Biochemist: The target is a DUF4180 domain-containing protein from Alphaproteobacteria.

Target sequence: MTHLETLHDTPVLVFEAEGPKLDEHSVNDVLSEAWSADATWLAIPLERLAPGFLDLKTRMAGEVIQKFTNYRVGVAFVGDVTPWTGASTSLRDFVRESNRGRAVWFVLDRAEFEARLADTCASAT

Starting binder: SKKELKRKIRRIIVRIFFILQERFGDNKEIYRRLLRLLMEIAREIFGDESALTRQLFRFYYQFPFQQ

Modelled complex:
């Protein structure tokens, strides 16, 4: 289940917690839905991530994020990632570096996503 | 409405594009020919400046004529 919202003049496809899991096999369905809705950003709660997504050894996150990048779609993973970053220094570094960029964010909640989006929108304007 | 029709057509074009990526990605010649056709269709319906047309154009250029 998804719905389209406009946040700070940015069309965002917002994913509800219930629904198919995101992995390297389902990413094209997600991209198709985003482009069909004319959305440029995705907000995806951690509940929608397939098992192993936040385990870098599976290469799942890398492959999925590369697809979003190739298709010019920003993505925010929404939820508390500390259970995973506390157990993996590599993931913690990945999350930190992603959050320094403009296209892939790991945010605690909707409010943090909106704040980051507002800053990005203001800078681009 | 005309707005609804364009929205439905955009969904169809996007679906076709992802089928092309999946089914013909290994055959660059067929892929490029079909992508060009899809891009021309999007241009006719949505114009050169539409986001969909520009994205299809970008993917076409990312697979330039091979040596």
């Amino acid at each position: 289940m998804t719905h389209l919202e406009t946040l700070h003049d940015t069309p965002v496809l917002v994913f509800e917690a219930e629904g198919p899991k995101l992995d390297e096999h389902s990413v094209n369905d997600v991209l198709s839905e985003a482009w069909s809705a004319d959305a440029t950003w995705l907000a995806i709660p951690l509940e929608r991530l397939a098992p192993g997504f936040l385990d870098l050894k599976t290469r799942m996150a890398g492959e999925v994020i590369q697809k979003f990048t190739n298709y010019r779609v920003g993505v925010a993973f929404v939820g508390d990632v500390t259970p995973w970053t506390g157990a993996s220094t590599s993931l913690r570094d990945f999350v930190r570096e992603s959050n320094r960029g403009r296209a892939v964010w790991f945010v605690l909640d909707r409010a943090e996503f909106e704040a980051r989006l507002a800053d990005t929108c203001a800078s681009a304007t | 409405s005309k707005k609804e029709l364009k929205r439905k057509i955009r969904r169809i074009i996007v679906r076709i594009f992802f089928i092309l990526q999946e089914r013909f990605g290994d055959n660059k010649e067929i892929y490029r020919r079909l992508l060009r056709l899809l891009m021309e269709i999007a241009r006719e319906i949505f114009g050169d400046e539409s986001a969909l047309t520009r994205q299809l154009f970008r993917f076409y250029y990312q697979f330039p004529f091979q040596q």

Structural biologist: All structures and outcomes here are computed, not measured experimentally.

Biochemist: The first step is R11P, in the binder's first helix, where arginine rests against target S36. What happens?

Structural biologist: The predicted effect is positive, making this the reference that subsequent changes build on. Proline still touches S36, and binder R10 now reaches target D38. Proline usually strains helices, so the benefit is hard to explain, though that added contact may contribute.

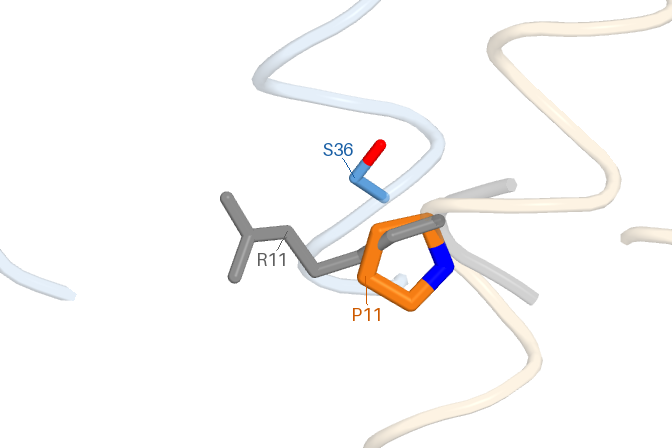
R11P beside target S36, with the old side chain gray, the new one orange and target residues blue. Only one of the repeated predictions is pictured each time, with dashes for its possible hydrogen bonds; the text goes by what most predictions agree on, which may be fewer bonds.

Biochemist: And Q55R/Q62E, in the third helix? Q55 contacts target W35 and R72 and hydrogen-bonds to Y71's backbone; Q62 has no lasting partner.

Structural biologist: It ranks higher, and both changes stay. R55 keeps W35 and bonds to the backbones of target A39 and R72, while E62 makes no stable contact. Arginine's reach toward that loop may help, but neither change is isolated.

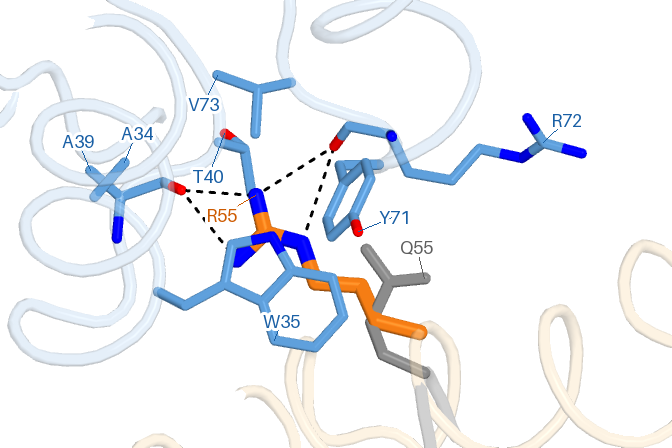
Q55R with target W35, A39, Y71 and R72.

Biochemist: What about V14H/R58W? V14 sits against target S32 and W35, and R58 against the similarly charged target R72.

Structural biologist: It ranks far lower, with no reliable binding arrangement predicted. Histidine may crowd valine's space, or tryptophan may fit poorly.

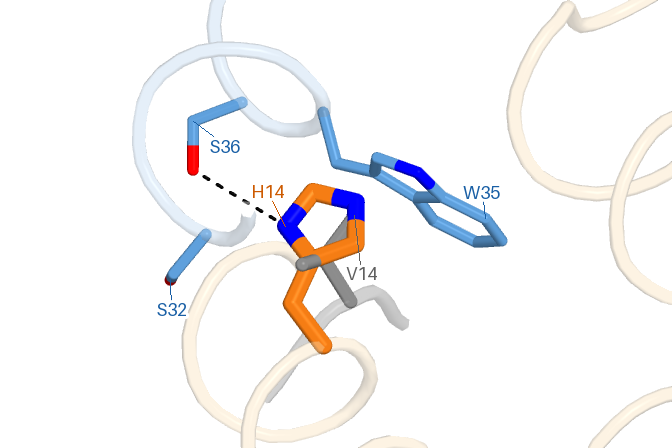
V14H with target S32, W35 and S36.

Biochemist: F18 lies against target L31, S32, W35 and Y71. How does F18Q fare?

Structural biologist: The predicted effect is strongly negative, and the binder's placement becomes uncertain. A polar amide probably suits this largely hydrophobic patch badly.

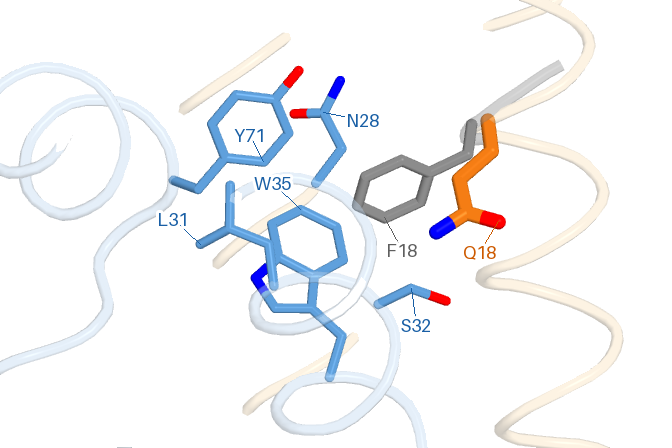
F18Q overlaid on the reference pose, with target L31, S32, W35 and Y71.

Biochemist: Then P11L/F63Y? P11 touches target S36, and F63, in a binder loop, grazes target N70.

Structural biologist: That underperforms in silico. Leucine keeps S36 and tyrosine finds no lasting partner. Binder R10 and Q21 actually gain contacts, so the interface offers no clear explanation.

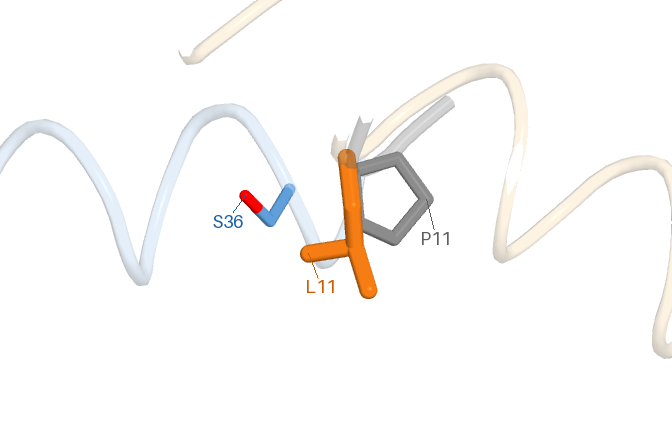
P11L beside target S36.

Biochemist: And F18Y/R55I? F18 covers the hydrophobic patch, while R55 touches target W35 and bonds to the loop backbone.

Structural biologist: It ranks much lower, without a dependable complex. Tyrosine adds a hydroxyl that may be hard to bury, and isoleucine cannot make arginine's side-chain hydrogen bonds. Either could be responsible.

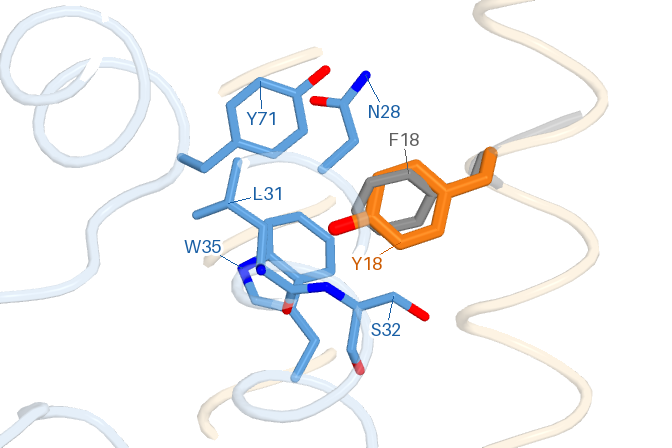
F18Y overlaid on the reference pose, near target L31, W35 and Y71.

Biochemist: What of R10K/F18Y/E62D? R10 touches target S36 and forms a salt bridge with D38, F18 is on its patch, and E62 is unengaged.

Structural biologist: This underperforms badly in silico, leaving the placement unresolved. The other changes preserve charge, so suspicion falls on F18Y, shared with the previous step, though it is not isolated.

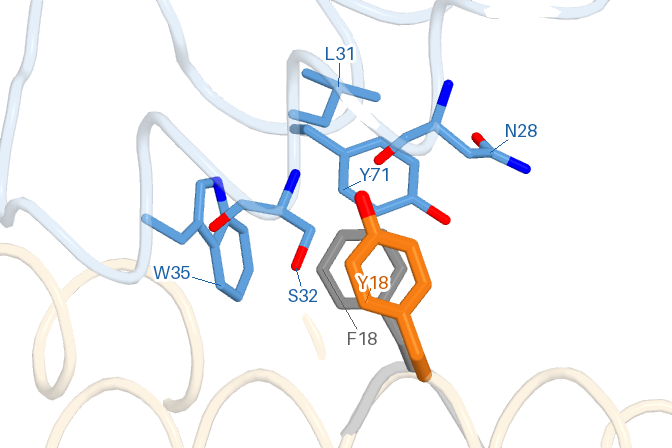
F18Y from this combination, overlaid on the reference pose near target L31, W35 and Y71.

Biochemist: In the third helix, L52 touches target W35, and F59 touches W35, N70 and Y71. What does L52I/F59Y do?

Structural biologist: Its predicted effect is strongly negative, and no convincing complex emerges. These look like conservative changes, but altered branching or an extra hydroxyl could upset close packing around W35.

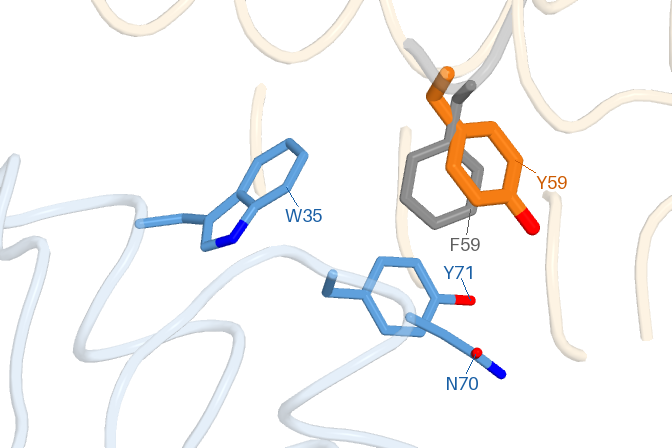
F59Y with target W35, N70 and Y71.

Biochemist: And A51D, where alanine just brushes target D38 and T40?

Structural biologist: It ranks far lower. The aspartate lies against D38, so repulsion between negative charges is a likely cause. A new bond from binder R10 to target W35's backbone does not compensate.

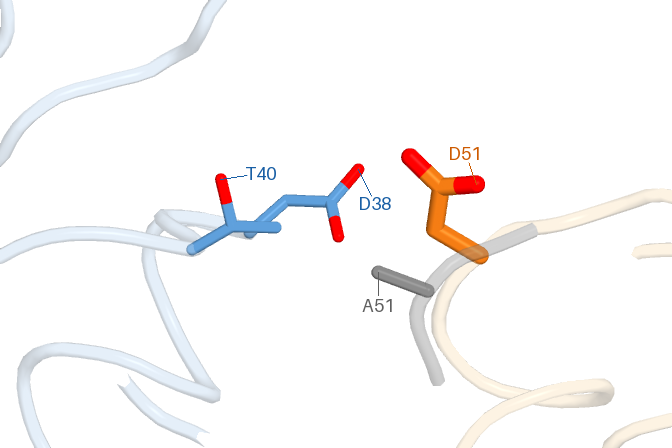
A51D with target D38 and T40.

Biochemist: How about R10M/F18Q/L52D? R10 pairs with target D38, while F18 and L52 both contact target W35.

Structural biologist: It underperforms heavily in silico, with no trustworthy placement. F18Q already does that alone; removing the positive charge and putting an acid beside W35 may add to the damage.

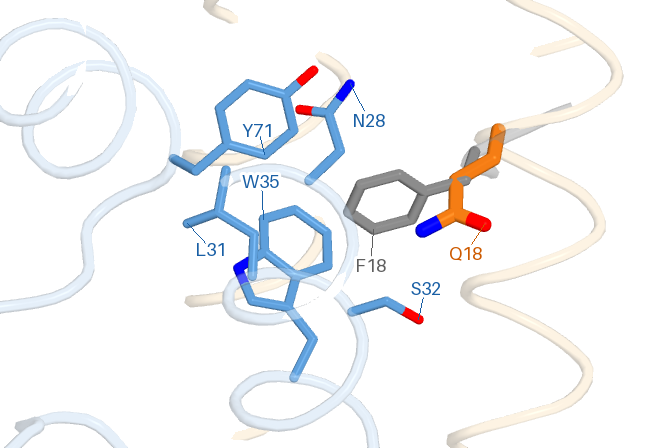
F18Q from this combination, overlaid on the reference pose near target L31, W35 and Y71.

Biochemist: Next is V14I/F17V/F59T. All these positions touch target W35, and both phenylalanines also meet Y71.

Structural biologist: The predicted effect is strongly negative. I14 adds target S36, but V17 hardly reaches W35 or Y71, and T59 retains only Y71. Binder R10 and Y31 gain hydrogen bonds while other contacts disappear. The smaller side chains at 17 and 59 probably leave the target's rings poorly covered.

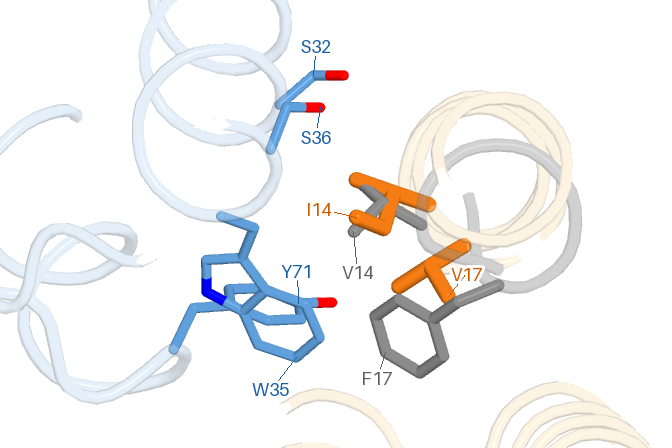
V14I and F17V with target S32, W35, S36 and Y71.

Biochemist: And A51V/R55S/R58V? A51 skims target D38 and T40, R55 bonds to the target's loop backbone, and R58 adjoins target R72.

Structural biologist: It ranks much lower, and the position of the binder is unclear. Serine probably cannot span arginine's distance to the loop, although the valines may matter too.

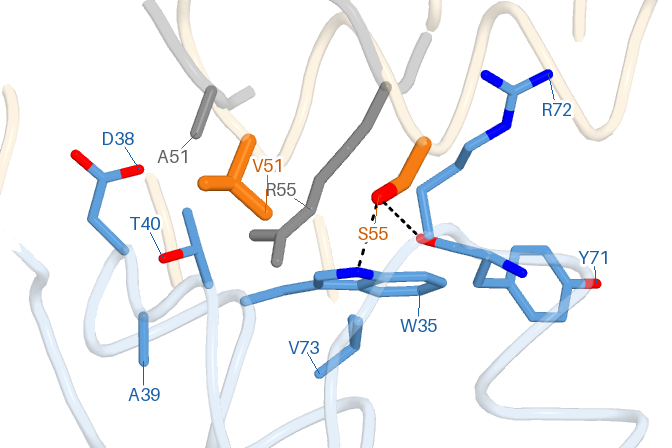
R55S and A51V with target W35, D38, A39, T40 and R72.

Biochemist: What about V14L/F17W/L56F? V14 meets target S32 and W35, F17 meets W35 and Y71, and L56 grazes W35.

Structural biologist: That underperforms severely in silico, yielding no reliable arrangement. Every replacement is larger, suggesting overcrowding around W35.

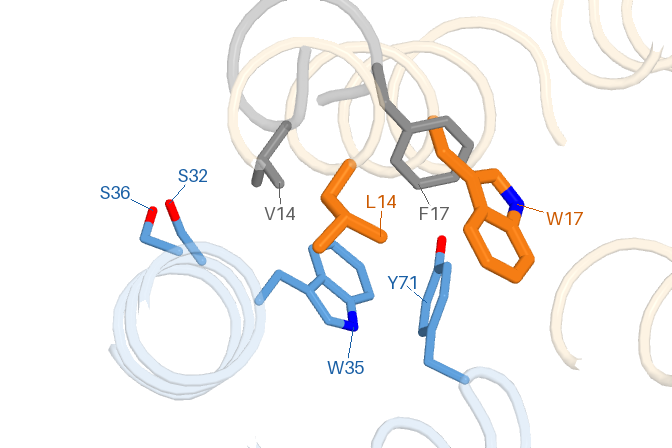
V14L and F17W with target S32, W35, S36 and Y71.

Biochemist: Back at the alanine beside target D38 and T40, what does A51W do?

Structural biologist: It ranks lower. Tryptophan rests on both, and binder L52's backbone bonds to D38, but binder R58 loses its packing against target R72. The bulk may shift the helix. So far, this position seems to prefer something small and uncharged.

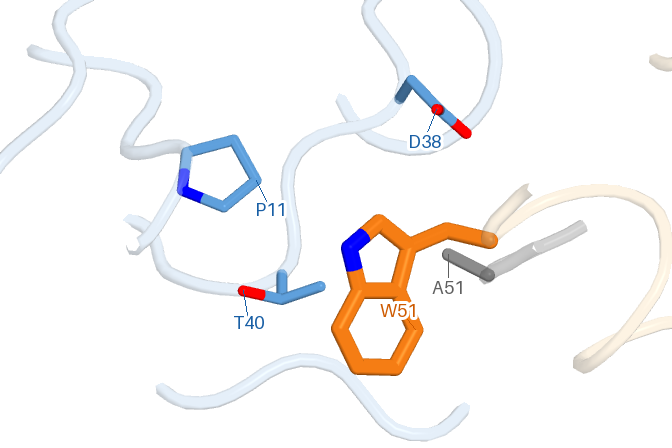
A51W with target P11, D38 and T40.

Biochemist: And R10W/F17P? R10 supplies the salt bridge to target D38, and F17 lies against target W35 and Y71.

Structural biologist: The predicted effect is strongly negative, with no credible docking. The charge pair and the phenyl ring both go, and proline may distort the first helix.

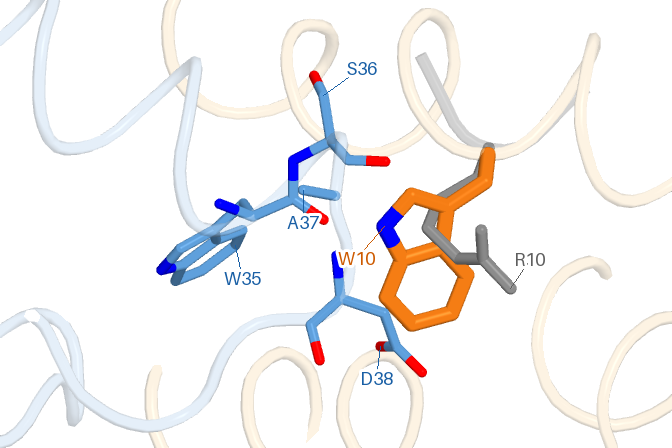
R10W overlaid on the reference pose, with target W35, S36, A37 and D38.

Biochemist: How does R10K/F18M fare? R10 contacts target S36 and D38; F18 contacts target L31, S32, W35 and Y71.

Structural biologist: It greatly outperforms the reference in silico and replaces it. K10 keeps the salt bridge. M18 trades W35 for target N28, and its backbone hydrogen-bonds to Y71. Binder Q21 also meets Y71, while binder E22 bonds to Y71 and pairs with target K67. Some contacts from binder P11 and R55 disappear, as does R58's proximity to target R72's like charge.

Methionine is flexible and nonpolar, so it may let the helix settle better than glutamine, tyrosine or phenylalanine would. Lysine's share cannot be separated out.

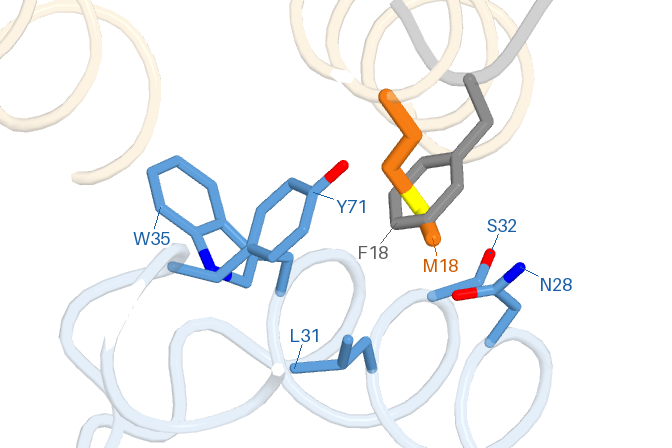
F18M with target N28, L31, S32, W35 and Y71.

Biochemist: Then Q21Y/F24Y/M39I? Q21 touches target Y71, whereas F24 and the second helix's M39 have no lasting target contact.

Structural biologist: This ranks higher and becomes the reference. Y21 spans target N70 and Y71, binder K10 bonds to target S36's backbone, and binder L56 settles against target W35. Y24 and I39 stay off the interface. The broader ring at 21 plausibly helps, though the others could act through the fold.

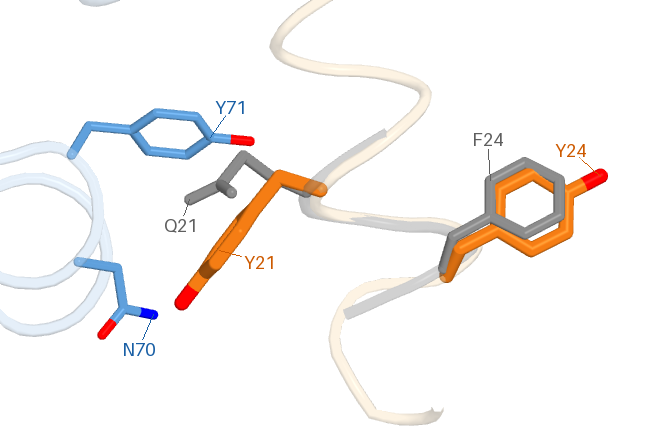
Q21Y and F24Y with target N70 and Y71.

Biochemist: What about V14I alone, against target S32 and W35?

Structural biologist: The predicted effect is negative. Isoleucine adds target S36, and binder Y21 and E22 gain contacts. However, binder M18, R55 and L56 lose target S32, T40 and W35, respectively. Even one extra carbon may wedge the surfaces apart, consistent with the earlier combinations that enlarge V14.

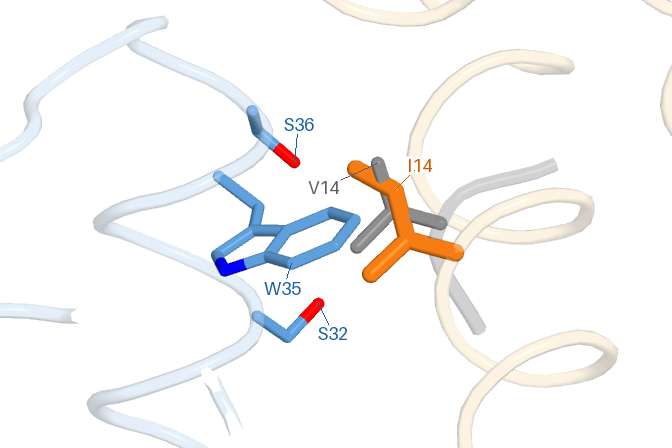
V14I with target S32, W35 and S36.

Biochemist: And F17Y/E62A? F17 contacts target W35 and Y71, and E62 now forms a salt bridge with target R72.

Structural biologist: It underperforms in silico. Y17 keeps both partners, but A62 offers R72 only a backbone hydrogen bond. Binder L52 and L56 lose target W35, and R55 loses target T40. The missing salt bridge or the added hydroxyl may unseat the third helix.

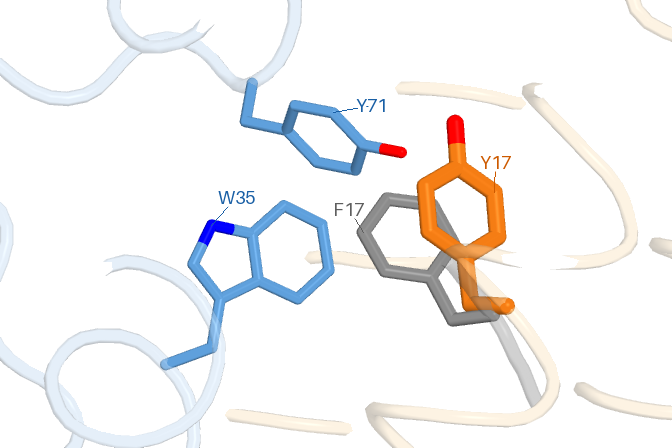
F17Y with target W35 and Y71.

Biochemist: Which design comes out best?

Structural biologist: The one carrying R10K/R11P/F18M/Q21Y/F24Y/M39I/Q55R/Q62E. It ranks far higher than the start, and its interface is predicted with confidence.

Final binder: SKKELKRKIKPIIVRIFMILYERYGDNKEIYRRLLRLLIEIAREIFGDESALTRRLFRFYYEFPFQQ

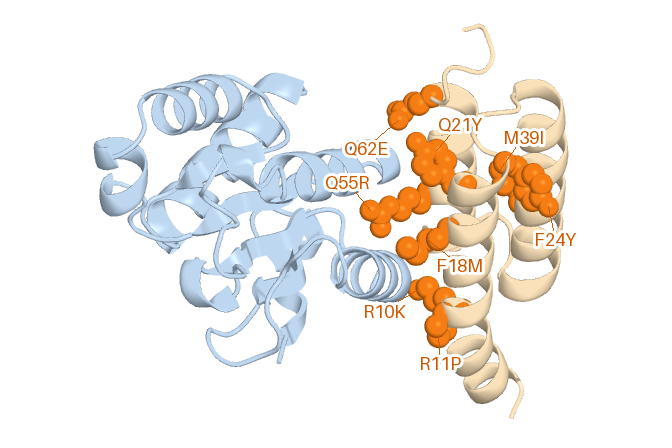
The final complex, with the target pale blue, the binder pale orange and side chains differing from the start as orange spheres.

Biochemist: So what does this target want from a binder?

Structural biologist: The predictions favor closely fitted, mostly nonpolar side chains around target W35 and Y71. Binder F17 and F59 contact both rings, with compact V14 and leucines 52 and 56 surrounding W35. Flexible methionine at 18 suits the patch around target L31, and tyrosine at 21 covers target N70 and Y71.

Around that core they favor complementary charges: binder K10 with target D38, E22 with target K67, and E62 with target R72. Position 55 appears to want a long hydrogen-bond donor reaching target A39's backbone, and 51 a small neutral residue.

The clearest things to avoid are glutamine at 18, acid or great bulk at 51, and enlarging V14. Tyrosine at 18 and replacements for F17 or F59 also look unfavorable, although that evidence comes only from combined changes.